A phenylalanine near the end of a helix marks this site on a DUF6922 domain-containing protein from Bacteroidota. Around it lie other nonpolar side chains and loops bearing aspartates. The binder is a 112-residue nanobody, numbered sequentially rather than by an antibody scheme. All structures and effects on binding here are computed predictions, not measurements.

Target sequence: MDLPIRKELFWDINAAELDPVKHRRLIIERVFSLGTLDELRVILQFYGKEIIREEIMKVGYLDPKTFSFVVSYLKIPKTKMTCYIRKQLRPQHWT

Starting nanobody: EVQLVESGGGLVQAGGSLRLSCVASGITGGLLFMAWYRQPPGNERDWVATIGPGGTFYADSVKGRFTVSRDNAKNTLYLQMNSLEPEDTATYYCWDYTRRIWGQGTLVTVSS

This is the structural model for those sequences.
Amino acid sequence: MDLPIRKELFWDINAAELDPVKHRRLIIERVFSLGTLDELRVILQFYGKEIIREEIMKVGYLDPKTFSFVVSYLKIPKTKMTCYIRKQLRPQHWT
Amino acid sequence: EVQLVESGGGLVQAGGSLRLSCVASGITGGLLFMAWYRQPPGNERDWVATIGPGGTFYADSVKGRFTVSRDNAKNTLYLQMNSLEPEDTATYYCWDYTRRIWGQGTLVTVSS
């Protein structure tokens, strides 16, 4: 992959097959969750904010700190986040 | 059929300039994620520059001398190469990340 992002973030994919367009949702998710600020700057510069917003809304899970950052920074209503919607639909113990 | 055709290569003296073009045919949706690569004689293909919707990136060896740009109205990717050095001698290829296709290449020879 020809972006300056640590390949160690993608332990589940062969590094030779990691593609910044094909795997953009995974790359965006991993950099927001685990990346450095420099790596975040890289994906913002490469994809642009609109593509990042579109992809991050479709991610199935974000940890609470990452979720809060994404919603605030990218100005996405939490009701548009797939990970938020899925969490609201899960049965709660004794409801 | 989607095709990428590079042009603009040739023989140039060290210190000179060239502008390469990569024209895409048979496409819809524009040239969003593109790159230039080069293959020096007898060597592997090396990354040169990348352009996406948010910006551009360059290999350290070309930073400040080369500029990648695009004109989506013409479905054309450009590489402006200034201050050329003999080490820039290579066949230059464009790459479309979205469609996963290479161009045919254009030869650049930089003489001392």

Initially, the binder's F33, T50 and F57 gather around that phenylalanine, target F46, while binder G54 and G55 hydrogen-bond to the helix backbone. Binder Y37 and Y97 hydrogen-bond to target D2, and binder R100 forms a salt bridge with target D19. Each design is made from the best one so far, the incumbent, and compared with it.

Carrying F33→H in CDR1, the binder is predicted to bind far worse than the incumbent. The phenylalanine rests against target V21, F46, Y47 and I51, whereas the histidine design cannot be placed reliably. A smaller, more polar ring probably suits this nonpolar patch poorly.

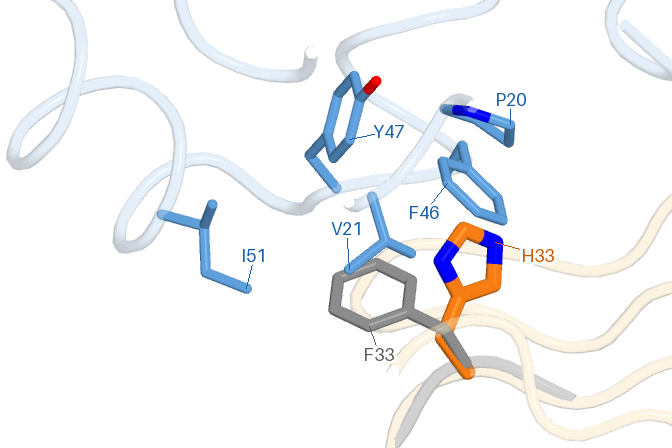
F33→H is overlaid on the earlier pose, with the old side chain gray, the new one orange and target P20, V21, F46, Y47 and I51 blue. Only one of the repeated predictions is pictured each time, with dashes for its possible hydrogen bonds; a bond that most other predictions lack is treated as absent in the text.

With Y97→E in CDR3, the binder is expected to engage the target far less readily. Besides bonding to target D2, the tyrosine covers P20 and V21. No dependable pose emerges with glutamate, which plausibly fails by removing the ring and bringing negative charge near the target's aspartates.

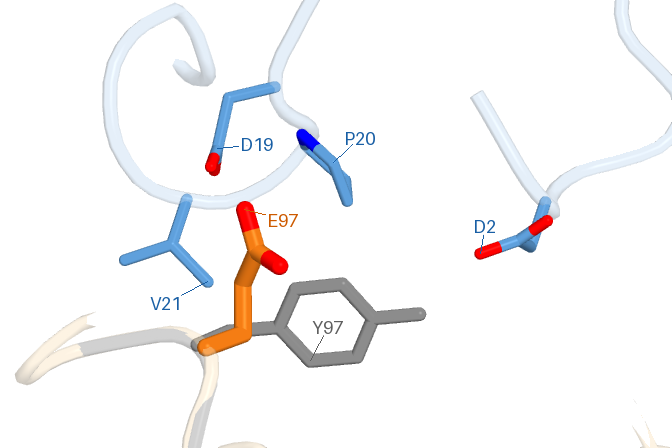
Y97→E is laid onto the earlier pose beside target D2, D19, P20 and V21.

The mutation G52→Q modifies CDR2, and predicted affinity falls steeply. The glycine only grazes target F46, and the new complex is too uncertain to interpret. Lost contacts hardly explain the result; there may simply be no room for a side chain.

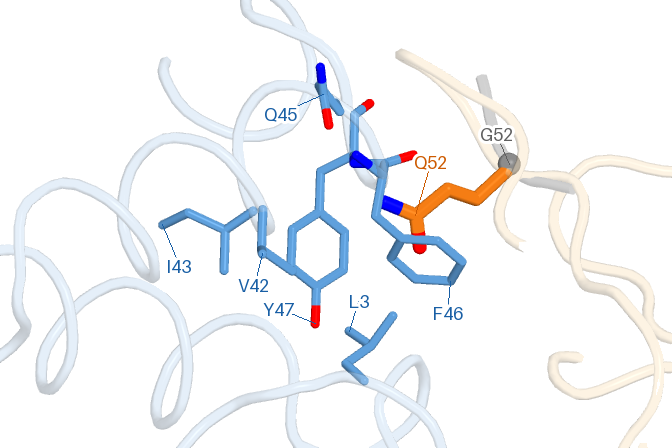
G52→Q appears on the earlier pose with target L3, V42, Q45, F46 and Y47.

Modelled binding after F57→L in CDR2 and Y97→R in CDR3 is far worse than the incumbent's. The design gives up one ring lying against target L3, V42 and F46 and another against P20 and V21, and finds no convincing placement. Either loss could be responsible, and the starting nanobody remains the incumbent.

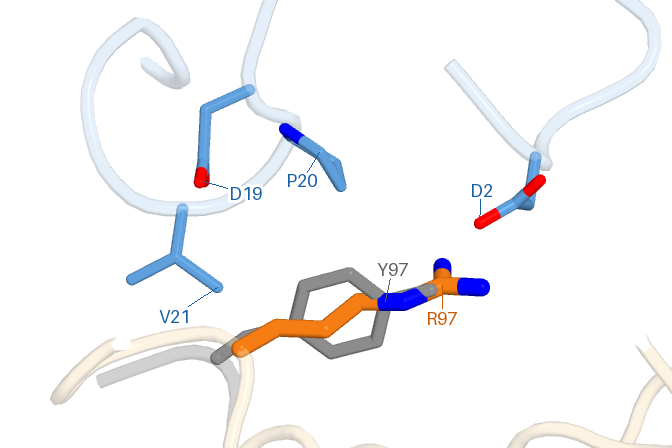
Y97→R is superimposed on the earlier pose near target D2, D19, P20 and V21.

The P53→R design far outperforms the incumbent in predicted binding. In CDR2, the proline touches target I51; arginine instead lies against target Y47, hydrogen-bonds to its backbone, and makes a backbone-to-backbone bond with target F46. Binder G54 loses its own bond to F46, while binder T50 gains one to the backbone of target D2. Proline has no amide hydrogen to donate, so the benefit may owe more to freeing the backbone than to adding a charge. R53 is carried forward.

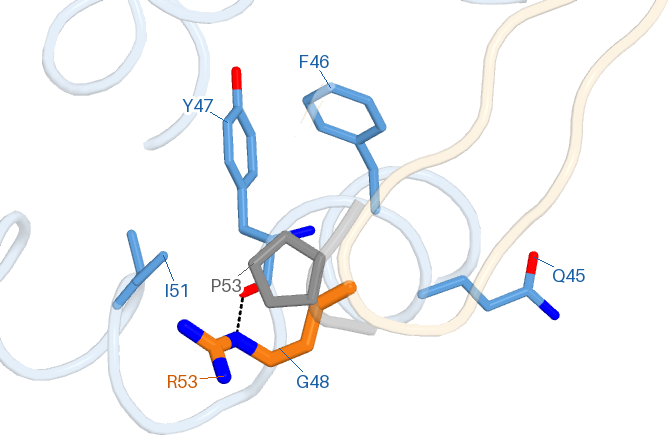
P53→R is shown with target Q45, F46, Y47, G48 and I51.

Carrying T50→I in CDR2, the binder is computed to bind better than the incumbent. Isoleucine forfeits threonine's hydrogen bond to the backbone of target D2 but stays against target F46, where a larger nonpolar surface probably more than compensates. Nearby, binder W47 moves from target D2 to P4, and binder R53 takes over target I51 from binder F33 while losing its bond to target Y47. This design, with I50 and R53, becomes the incumbent.

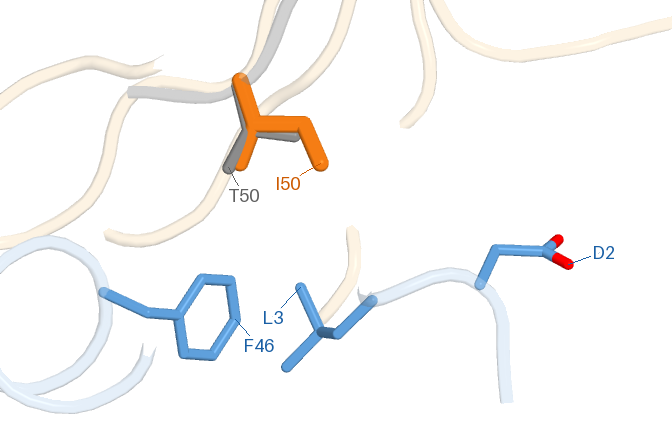
T50→I is seen beside target D2, L3 and F46, with the old binder laid onto the new pose.

With G55→Y in CDR2, the binder is predicted to bind far less readily. The glycine's backbone bonds to that of target Q45, and the tyrosine design has no trustworthy pose. A bulky ring may prevent this close approach, or the turn may need backbone angles that favor glycine.

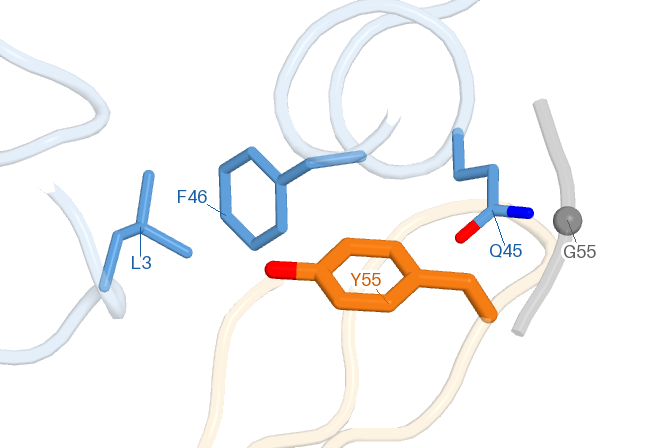
G55→Y is drawn with target L3, Q45 and F46.

Together, F57→Y and Y97→F add a hydroxyl to one binder ring and remove it from another, and computed affinity drops sharply. In the incumbent, F57 nestles among target L3, P4, V42, Q45 and F46, while Y97 meets target P20 and F46. The new arrangement is uncertain. Burying a hydroxyl at 57 could be costly, but the mutations cannot be judged separately.

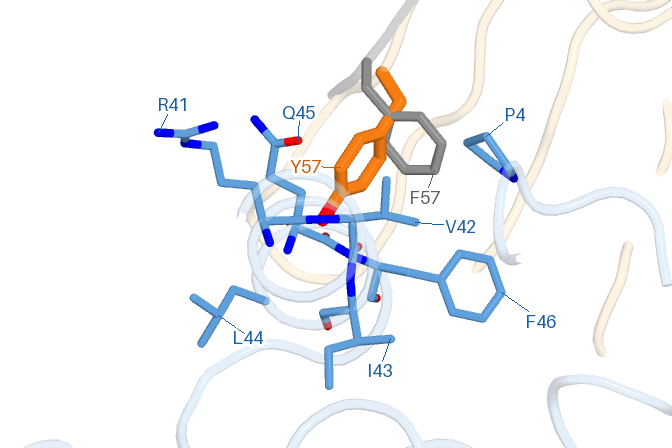
F57→Y is overlaid on the earlier pose near target P4, V42, Q45 and F46.

Predicted binding after Y97→V is far worse than the incumbent's. Valine is nonpolar but probably too short to span target P20 and F46 as tyrosine does, and the design settles into no reliable position. Hydrophobic character alone seems insufficient here.

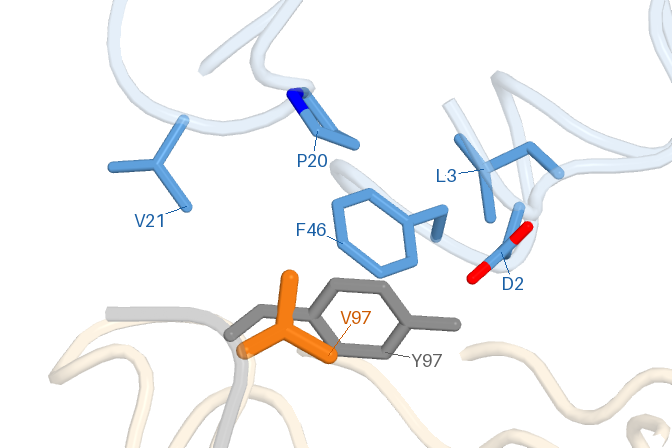
Y97→V is placed on the earlier pose with target D2, L3, P20, V21 and F46.

The design combining F33→Q and F57→Y falls far short of the incumbent in modelled binding. Both original rings touch target F46, and with both replaced by more polar side chains the complex is poorly defined. That fits a preference for nonpolar neighbors around F46, without showing which mutation costs more.

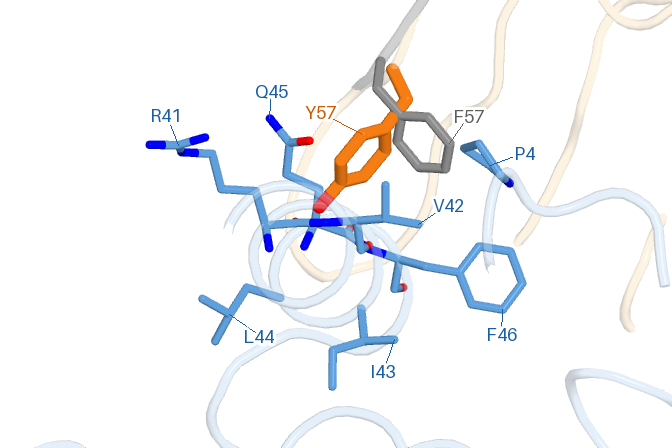
F57→Y is set onto the earlier pose beside target P4, R41, V42, Q45 and F46.

Carrying R53→Q and T56→I in CDR2, the binder is expected to bind far worse than the incumbent. Glutamine keeps the backbone bond to target F46 and trades contact with target I51 for packing and a hydrogen bond at Y47. At binder position 56, threonine's backbone bonds to target Q45, whereas isoleucine makes no lasting contact. Either change might do the damage; the bond to F46 is evidently not enough by itself.

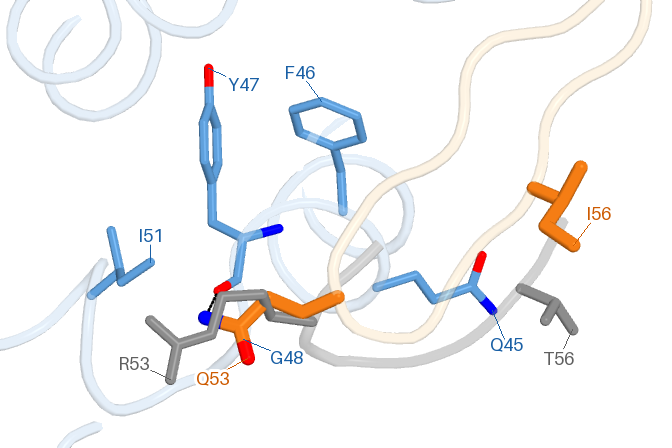
R53→Q and T56→I are shown with target Q45, F46, Y47, G48 and I51.

With G55→S, the modelled binder engages the target far less readily. In place of glycine's backbone pairing with target Q45 there is again no credible pose. Since even serine fares badly, the likely requirement is glycine itself, for its flexibility or its lack of a side chain.

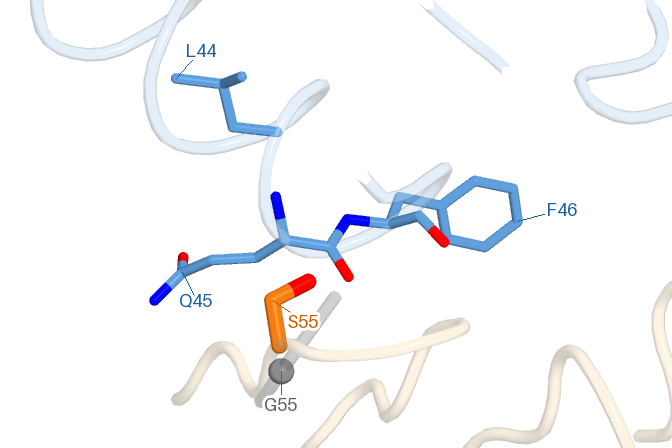
G55→S is superimposed on the earlier pose beside target L44, Q45 and F46.

The binder is modified through Y97→D, and its predicted affinity falls a long way. The ring's contacts with target P20 and F46 give way to a salt bridge with target R24, and the pose shifts. Binder Y37 leaves target D2 for D19, and binder W47 loses target P4. The new charge pair apparently cannot repay the lost packing.

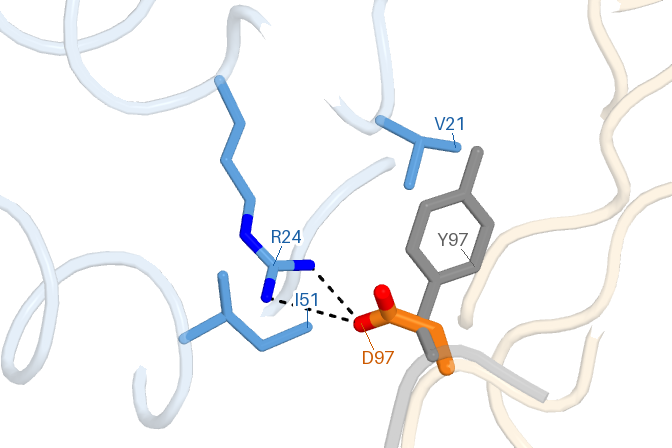
Y97→D appears with target V21, R24 and I51, with the old binder laid onto the new pose.

Computed binding after I50→P is far worse than the incumbent's. Proline touches target L3 instead of F46, and the binder's framework Y37 loses its hold on target D2. Though nonpolar, proline may distort the strand that presents this position to F46.

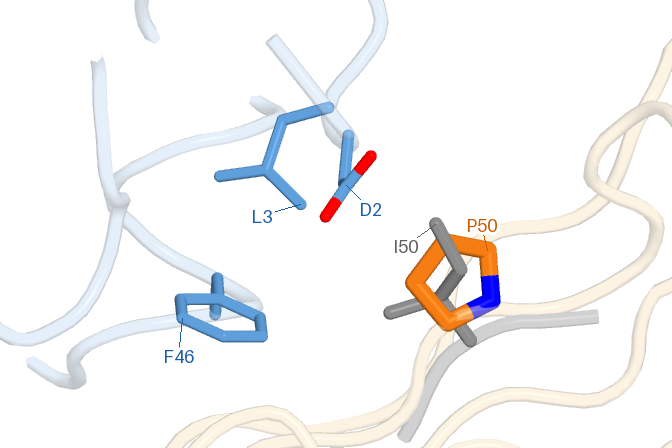
I50→P is drawn beside target D2, L3 and F46.

The G54→I design underperforms the incumbent in predicted binding. This CDR2 position keeps its backbone bond to target Q45 and adds packing against Q45 and G48, but binder T56 loses its bond to Q45 and the framework contacts rearrange. A branched side chain may strain the turn by more than the added contact is worth, so glycine stays.

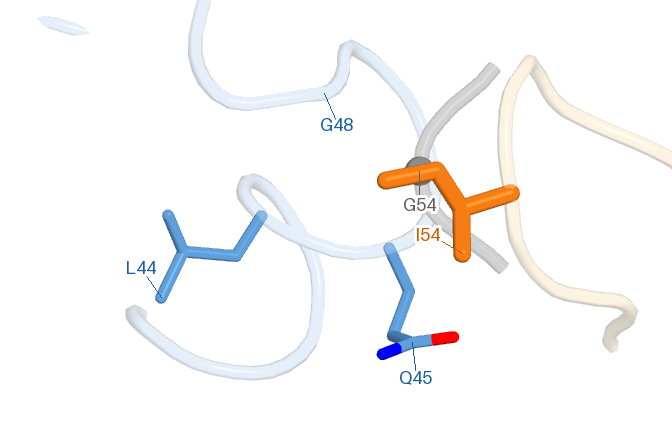
G54→I is seen with target L44, Q45 and G48.

Carrying R53→L and F57→M, the binder is predicted to bind better than the incumbent. Leucine preserves arginine's backbone bond to target F46 and its contact with I51. Methionine keeps target V42, Q45 and F46 but lets go of L3 and P4. The contacts do not explain the gain: leucine may better match nonpolar I51, or flexible methionine may fit the helix more comfortably. Neither can be credited alone, and both are kept.

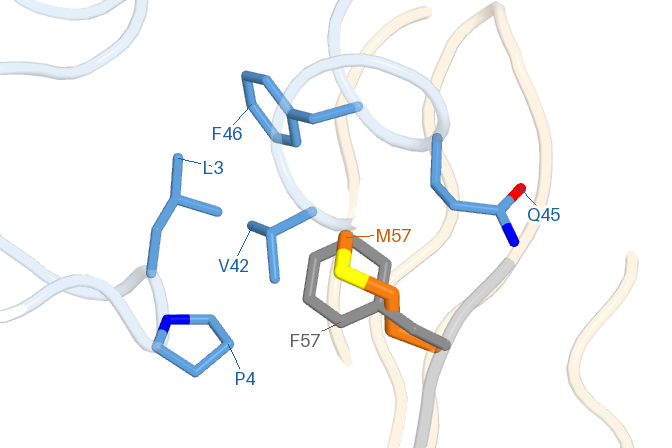
F57→M is shown with target L3, P4, V42, Q45 and F46.

The best design overall thus carries T50→I, P53→L and F57→M relative to the start. Its interface is modelled with confidence, and its predicted binding is far better than the starting nanobody's.

Final nanobody: EVQLVESGGGLVQAGGSLRLSCVASGITGGLLFMAWYRQPPGNERDWVAIIGLGGTMYADSVKGRFTVSRDNAKNTLYLQMNSLEPEDTATYYCWDYTRRIWGQGTLVTVSS

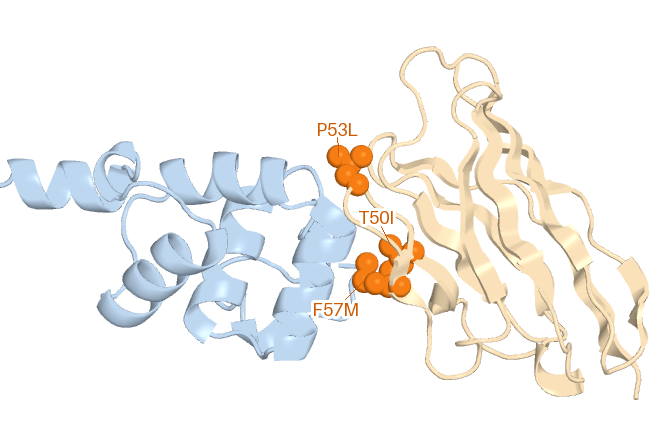
The whole final complex shows the target in pale blue and the binder in pale orange, with side chains that differ from the start as orange spheres.

For this target, the predictions favor a largely nonpolar collar around its F46. The binder supplies it with phenylalanine at 33, isoleucine at 50, a large nonpolar side chain such as methionine at 57, and tyrosine at 97, which in the final design also covers target P20 and bonds to the backbone of target D2. They also favor a CDR2 backbone that pairs with target Q45 and F46, with leucine or arginine at binder position 53 reaching target I51, and glycines at binder positions 52, 54 and 55. At the rim, binder Y37, W47 and R100 meet target D2, P4 and D19 respectively, though no mutation tests them.

The predictions disfavor proline at binder position 50 or 53, more polar replacements at 33, acidic or short side chains at 97, and side chains added at those glycines. Tyrosine at 57 and isoleucine at 56 are suspect, but appear only alongside other mutations. A new contact, even a salt bridge, appears to be a poor trade when it disturbs the packing around target F46 or the close fit of CDR2 against the helix.